Interviewer: The target is the molybdate ABC transporter substrate-binding protein from Tumebacillus.

Target sequence: MKKSWLLLPIAGLLALGCATAEPVVQKEEIILSAAASLAEPLETIKANFEKEHKDVAVTINLGASGTLQKQIEQGAPADLFWSAGKGQMDALEKQGLLVDGTRRDAAVNRLVLIVPSEGKQASALTSLADLAKPDINKIGLGTPETVPAGKYAQEALTHEGVWDVVQPKGVFGKDVKQVLTYVERGDVDAGIVYRSDALSSNKVKIAVTAPEASHSPIVYPLAVLKQTKHQEKSQKLLDYLTNEQSQAILEKAGFDKK

Starting nanobody, numbered sequentially: QVQLVESGGGLVQPGGSLRLSCVASGFTVSDYVMNWFRQAPGKEREFVAGVVSRDGRTYYADSVKGRFTVSRDDAKNTVYLQMNSLKPEDTGVYYCKRQGRRVNDVLWGQGTQVTVSS

Modelled complex:
Amino acid sequence: MKKSWLLLPIAGLLALGCATAEPVVQKEEIILSAAASLAEPLETIKANFEKEHKDVAVTINLGASGTLQKQIEQGAPADLFWSAGKGQMDALEKQGLLVDGTRRDAAVNRLVLIVPSEGKQASALTSLADLAKPDINKIGLGTPETVPAGKYAQEALTHEGVWDVVQPKGVFGKDVKQVLTYVERGDVDAGIVYRSDALSSNKVKIAVTAPEASHSPIVYPLAVLKQTKHQEKSQKLLDYLTNEQSQAILEKAGFDKK
Amino acid sequence: QVQLVESGGGLVQPGGSLRLSCVASGFTVSDYVMNWFRQAPGKEREFVAGVVSRDGRTYYADSVKGRFTVSRDDAKNTVYLQMNSLKPEDTGVYYCKRQGRRVNDVLWGQGTQVTVSS
Repeated sequence: MKKSWLLLPIAGLLALGCATAEPVVQKEEIILSAAASLAEPLETIKANFEKEHKDVAVTINLGASGTLQKQIEQGAPADLFWSAGKGQMDALEKQGLLVDGTRRDAAVNRLVLIVPSEGKQASALTSLADLAKPDINKIGLGTPETVPAGKYAQEALTHEGVWDVVQPKGVFGKDVKQVLTYVERGDVDAGIVYRSDALSSNKVKIAVTAPEASHSPIVYPLAVLKQTKHQEKSQKLLDYLTNEQSQAILEKAGFDKK
Repeated sequence: QVQLVESGGGLVQPGGSLRLSCVASGFTVSDYVMNWFRQAPGKEREFVAGVVSRDGRTYYADSVKGRFTVSRDDAKNTVYLQMNSLKPEDTGVYYCKRQGRRVNDVLWGQGTQVTVSS
């Protein structure tokens, strides 16, 4: 009868069995441990990669490169590492923790001289040496001993032969964000920051890009880790991160291909 | 509200066992890499064990391999750490961590004290 047919829920059991028995699509999860400075371009690149590779889920583990390095050495889950510094990757390579042949300097940053985007500029600035001009009075810099961008700035200004003249003009910030703020507010005539910092603000403009030869390389090495259990898919992600489409996204965020 | 709450710590003799629980609220644990870390007095926080979200791979620090087992109960939205053959060196505050998938997406619990002492 109708109730007995409903109480023998063949349709219910079949529907439940069919609905609950739909094949579970297992995605390979690839863990990218990456420098926090890469977070924004990585969100876009990850979304693009996952659209093209529906059998892969990319999990980004963001942090300071020294912290990520230590966690990898301790055996924490990671398939790739993208460092903000050469030294962290060198330490892993020296310990044999990389898959041979997978290390790449996959992004670089640039050191740039910035000025306020509006307001009067004392002089046309076409080289770092122009900071020595007598009408340039205050220059925003990171403190060289504690701020990496400040150390690169000291290297570049020393290479240009002007550090001794520029240093007394320095308004030293505790980090690159404070330097950027000094320039945005017009508290200094110019400042030195990373290109990625400059591009994050519409209140400053880039007057000069420091020559690459004037300072130590600002490189972001990338590699596949030996502990990976998904080497094929990790290699595919590596190749994708270094392809033209992904490099264009990084360039828009202020990074370059080496 | 998004949070992690650890429990199950306590005082245990060497060779004993404890099971830690990490209950998640506001998100699904199977969507994330979930890790256990520990911090001994005067030491930096160190990785102990982790479970990968989708394929269920597990990872262990060398110092705990064969003694500790990490697991996940999706129905209870909980991550466990079964700790066997405990040593005094295992003493510390144990933290549950959700790995970040986006900027500012990393989440830590408040920790649970484990003390291994005679």

Designer: All structures and binding outcomes here are computed predictions, with no experimental measurement behind them.

Interviewer: Do N35V, G50N and R54Q together favour or disfavour binding?

Designer: They are predicted to disfavour it. The binder's Asn35 in CDR1 only grazes the target's Pro77, and Gly50 in CDR2 has no steady contact. Arg54, also in CDR2, lies against the target's Lys27 and Glu29, with a backbone hydrogen bond to the latter. Glutamine removes a positive charge beside that acid, but the variant has no reliable pose and any of the replacements could be responsible.

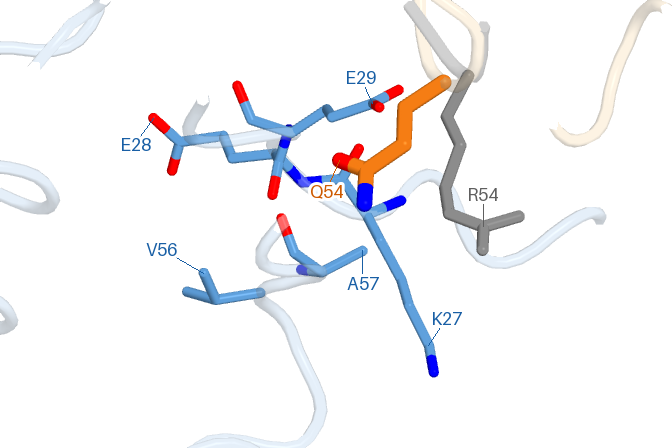
R54Q overlaid on the earlier pose near target Lys27 and Glu29, with the old side chain gray, the new one orange and target residues blue. Each close-up shows one of several predicted models, with close polar atoms joined by dashes; the text follows the consensus of the predictions, so the two can differ.

Interviewer: Is binding worse or better with Y59Q?

Designer: Worse, in the prediction. Tyr59 in CDR2 rests on the target's Pro77, and aromatic rings pair well with proline. The glutamine variant cannot be placed confidently, so this design may depend on that packing.

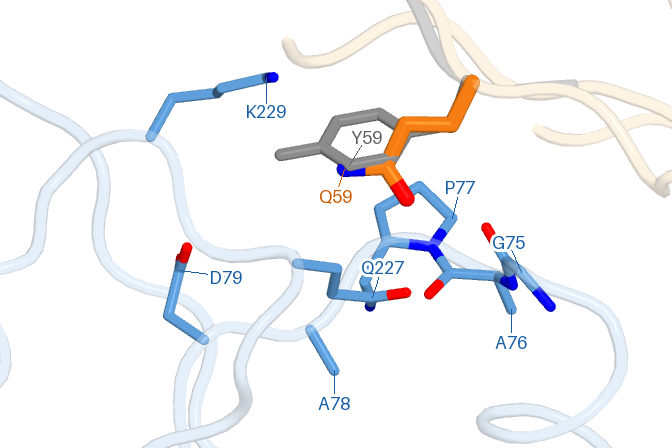
Y59Q beside target Gly75, Pro77 and Gln227.

Interviewer: Would V52S hurt how the binder sticks?

Designer: Yes, it's predicted to hurt. Val52 in CDR2 sits against the target's Glu29, Ile31 and Pro77. Serine is smaller and polar, probably a poor match for the greasy Ile31 and Pro77, and no clear pose emerges.

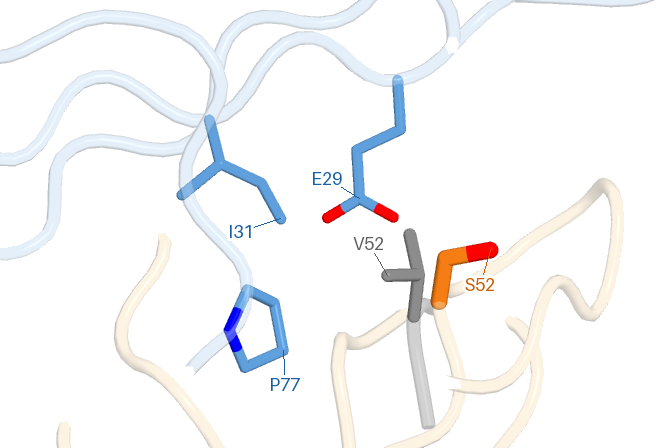
V52S with target Glu29, Ile31 and Pro77.

Interviewer: Does the G100Y variant lose affinity?

Designer: Yes, the predicted affinity falls. Gly100 in CDR3 skims the target's strand from Thr59 to Asn61. The variant's placement is uncertain, but a large ring may not fit so close to that strand.

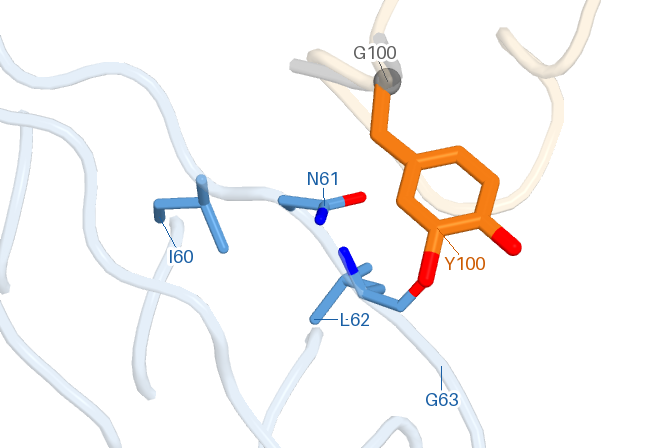
G100Y along target Ile60, Asn61 and Leu62.

Interviewer: Does V103I reduce the binder's hold?

Designer: Yes, the modelled hold is reduced. Val103 in CDR3 nestles against the target's Ala39 and Leu62. Isoleucine adds just one carbon, yet leaves no dependable pose. The contacts don't explain why.

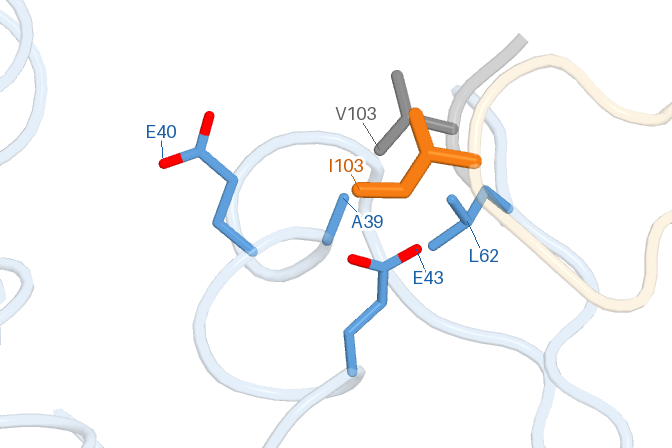
V103I near target Ala39, Glu43 and Leu62.

Interviewer: Comment on whether D55Y, Y59F and R102Y favour or disfavour binding.

Designer: The prediction is that they disfavour it. In CDR2, Asp55 hydrogen-bonds to the target's His230 and Tyr59 covers its Pro77. Arg102 in CDR3 brushes the target's Glu43 and Leu62. Phenylalanine keeps the ring, while the tyrosines each remove a charge. With no trustworthy pose, I can't separate their effects.

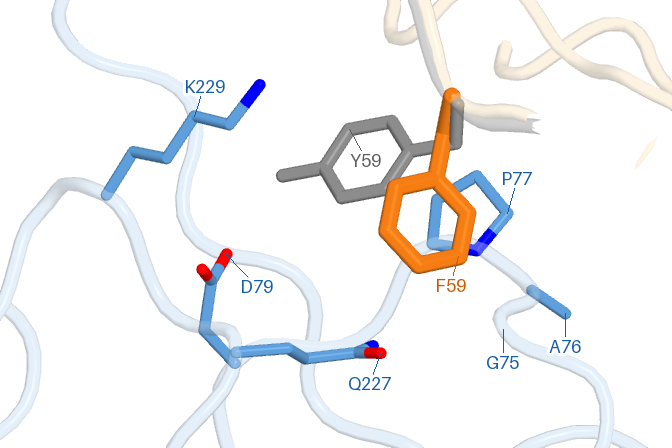
Y59F overlaid on the earlier pose, near target Pro77 and Gln227.

Interviewer: Is binding worse or better with V33L?

Designer: It is expected to be worse. Val33 in CDR1 touches the target's Ile31 and Pro77. Leucine is also hydrophobic but reaches farther, so shape may be the problem, though its pose is unresolved. The starting design remains the current lead.

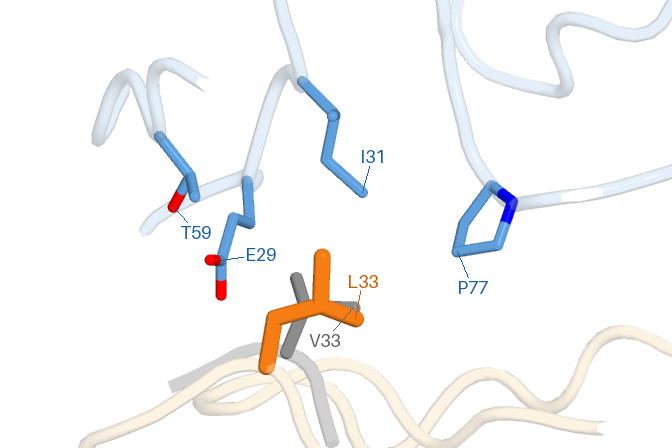
V33L facing target Ile31 and Pro77.

Interviewer: Would Q99Y hurt binding?

Designer: No, it's predicted to help greatly. Gln99 in CDR3 packs only against the target's Asn61. Tyrosine spans the target's Ile31, Thr59, Asn61 and Pro77, and hydrogen-bonds to the Pro77 backbone. A broad ring with a polar tip seems to suit this partly greasy patch. The binder's Val52 loses contact with target Ile31, and Ser53 loses its backbone hydrogen bond to target Glu29, but this becomes the current lead.

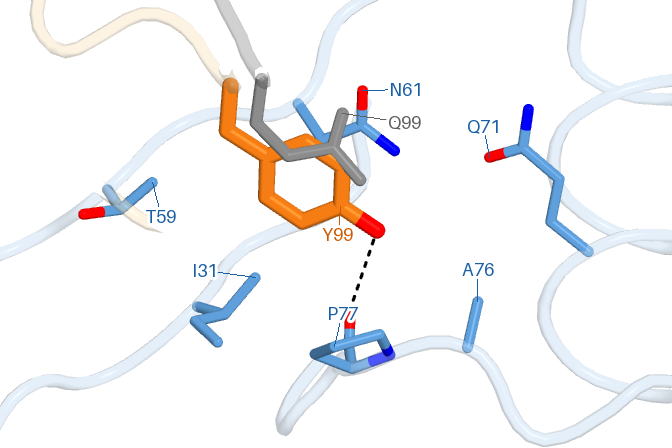
Q99Y among target Ile31, Thr59, Asn61 and Pro77.

Interviewer: Does the variant with R54N, Y59R and G100F lose affinity?

Designer: Yes, a great deal of predicted affinity. In the current lead, Arg54 contacts the target's Lys27, Glu29 and Ala57, Tyr59 rests on its Pro77, and Gly100 forms a backbone-to-backbone hydrogen bond with its Ile60. No credible pose survives. Phenylalanine might crowd the strand, as I suspect tyrosine does, but the other replacements could matter too.

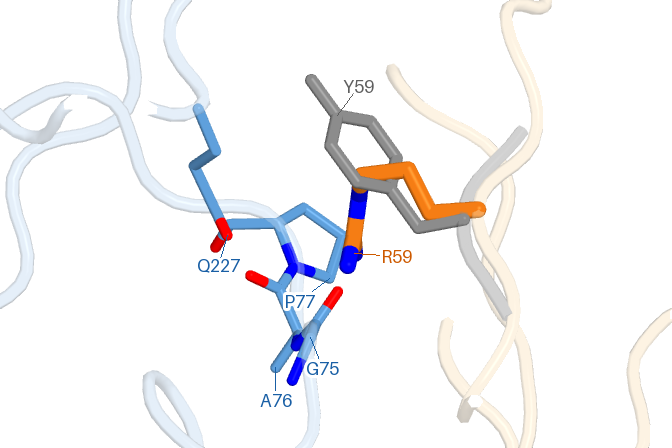
Y59R overlaid on the earlier pose, beside target Pro77 and Gln227.

Interviewer: Do R57G, R101N and R102Y reduce the hold?

Designer: Yes, the computed hold is much weaker. Arg57 in CDR2 forms a salt bridge with the target's Asp79, hydrogen-bonds to its His230 and Glu29 backbone, and leans on its Lys229. In CDR3, Arg101 grazes target Lys46, and Arg102 now has a salt bridge to target Glu43. The variant has no settled pose. Removing arginines that pair with acids is a plausible cause, though none is tested alone.

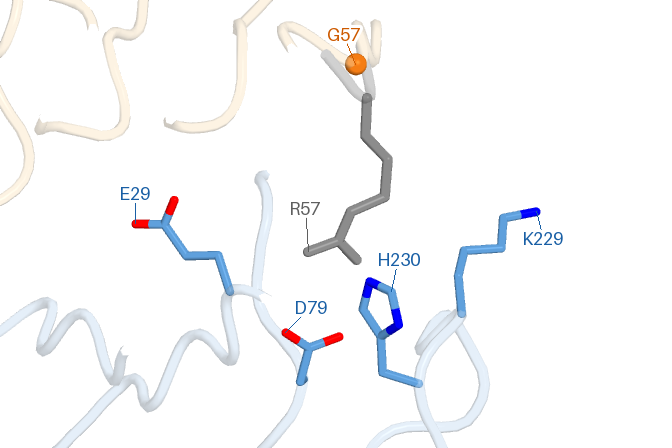
R57G overlaid on the earlier pose, near target Glu29, Asp79, Lys229 and His230.

Interviewer: Does T58I favour or disfavour binding?

Designer: It favours predicted binding and joins Q99Y in the current lead. Neither threonine nor isoleucine at this CDR2 position contacts the target steadily. Elsewhere, the binder's Arg101 gains a backbone hydrogen bond to target Lys46. The effect may be indirect, and the contacts don't show how it arises.

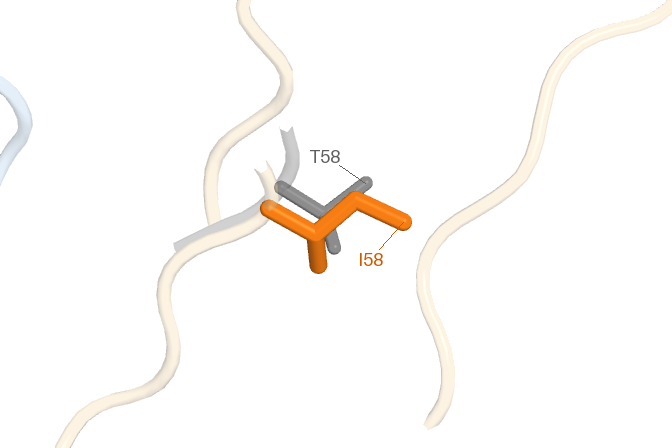
T58I, with no target residue close enough to be drawn.

Interviewer: Is binding worse or better with Y59W?

Designer: Far worse, as modelled. Tyr59 still lies on the target's Pro77, whereas the tryptophan variant finds no convincing pose. Being aromatic is apparently not enough here, and the larger ring may fit poorly.

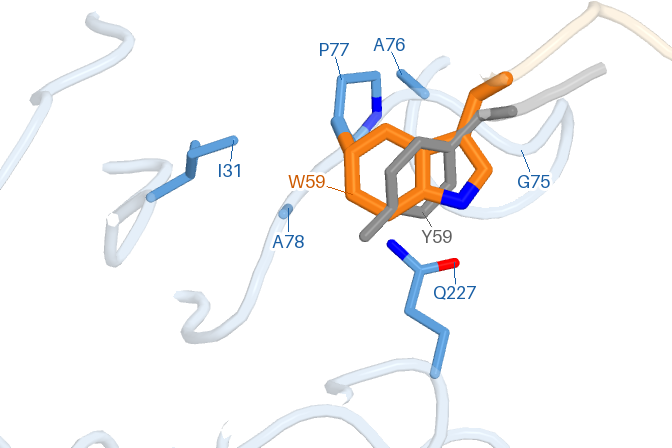
Y59W near target Gly75, Pro77 and Gln227.

Interviewer: Would Y99N hurt how the binder sticks?

Designer: Yes, it's predicted to hurt badly. Tyrosine's broad packing and its bond to the target's Pro77 backbone give way to a faint touch on target Asn61. The binder's Val52 regains target Ile31 and Ser53 bonds to target Glu29. However, Val33 loses its packing on that glutamate, Arg54 loses its salt bridge to it, and Asn35 leaves target Pro77. Like glutamine, asparagine seems unable to cover the patch.

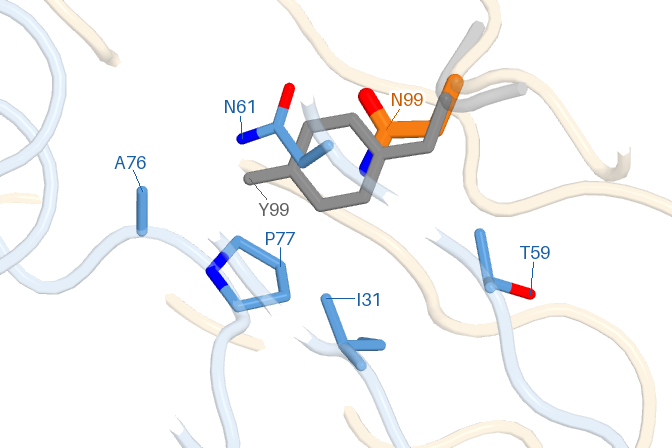
Y99N with target Ile31, Thr59, Asn61 and Pro77.

Interviewer: Does V103I lose affinity when made in the current lead?

Designer: No, predicted affinity is about the same. Isoleucine keeps valine's packing on the target's Ala39 and Glu43, but drops the Leu62 contact and a backbone hydrogen bond to Glu43. The binder's Arg101 also loses its bond to target Lys46. The same replacement hurts the starting design, so its cost appears to depend on context. Valine stays.

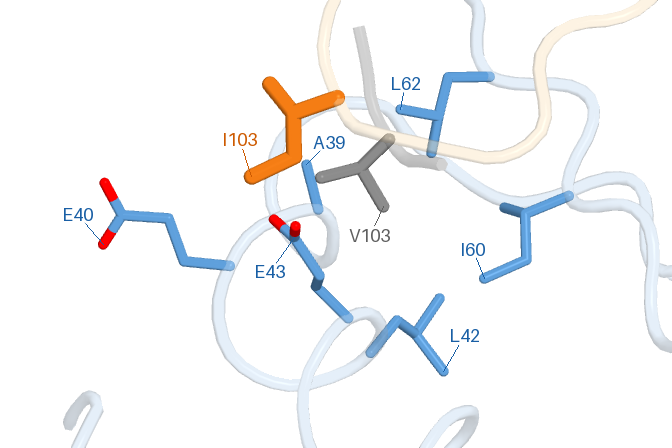
V103I between target Ala39, Glu43 and Leu62.

Interviewer: Do Y59Q, G100A and N104Y reduce the hold?

Designer: No, the predicted hold becomes firmer, and all are kept. Gln59 preserves the packing on the target's Pro77 and adds hydrogen bonds to its Gly75 backbone and Gln227. Ala100 gives up glycine's bond to target Ile60 and barely meets the strand. In CDR3, Asn104 only brushes target Leu62, whereas Tyr104 packs against target Ala39.

Elsewhere, Val52 gains packing on the target's Ile31 and Pro77, and Asp55 on its His230. Val33 and Asn35 lose contact with target Pro77, and Tyr99 loses its hydrogen bond there. No single replacement earns the credit, especially since Y59Q alone hurts the starting design.

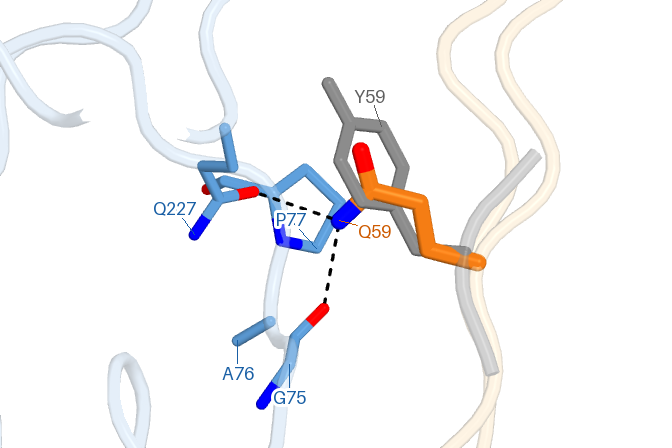
Y59Q beside target Gly75, Pro77 and Gln227.

Interviewer: Which design is best overall?

Designer: This one, carrying T58I, Y59Q, Q99Y, G100A and N104Y. Its predicted binding is far better than the start's, with moderate confidence in the interface.

Final sequence: QVQLVESGGGLVQPGGSLRLSCVASGFTVSDYVMNWFRQAPGKEREFVAGVVSRDGRIQYADSVKGRFTVSRDDAKNTVYLQMNSLKPEDTGVYYCKRYARRVYDVLWGQGTQVTVSS

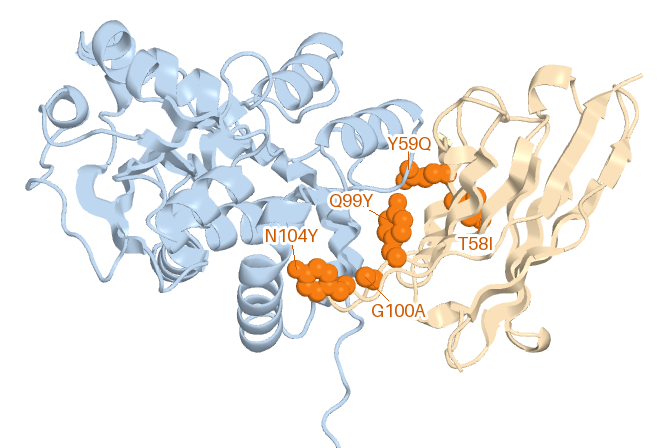
The final complex, with the target pale blue, the binder pale orange and side chains that differ from the start as orange spheres.

Interviewer: What does this target want from a binder?

Designer: The predictions favour covering the target's Ile31 and Pro77 region with tyrosine at binder position 99, valines at 33 and 52, and framework Phe47. Around that patch, they favour charge pairing: binder Arg54 and Arg101 with target Glu29, Arg57 with target Asp79, and framework Glu44 with target Lys70. Asp55 supplies a hydrogen bond to the target's His230, while Val103 and Tyr104 pack on its helix at Ala39.

Position 59 suits tyrosine or, in the final setting, glutamine, and isoleucine at 58 helps without steady contact. The predictions argue against amides at 99, serine at 52, leucine at 33, tryptophan at 59, large rings at 100, and stripping several interface arginines at once.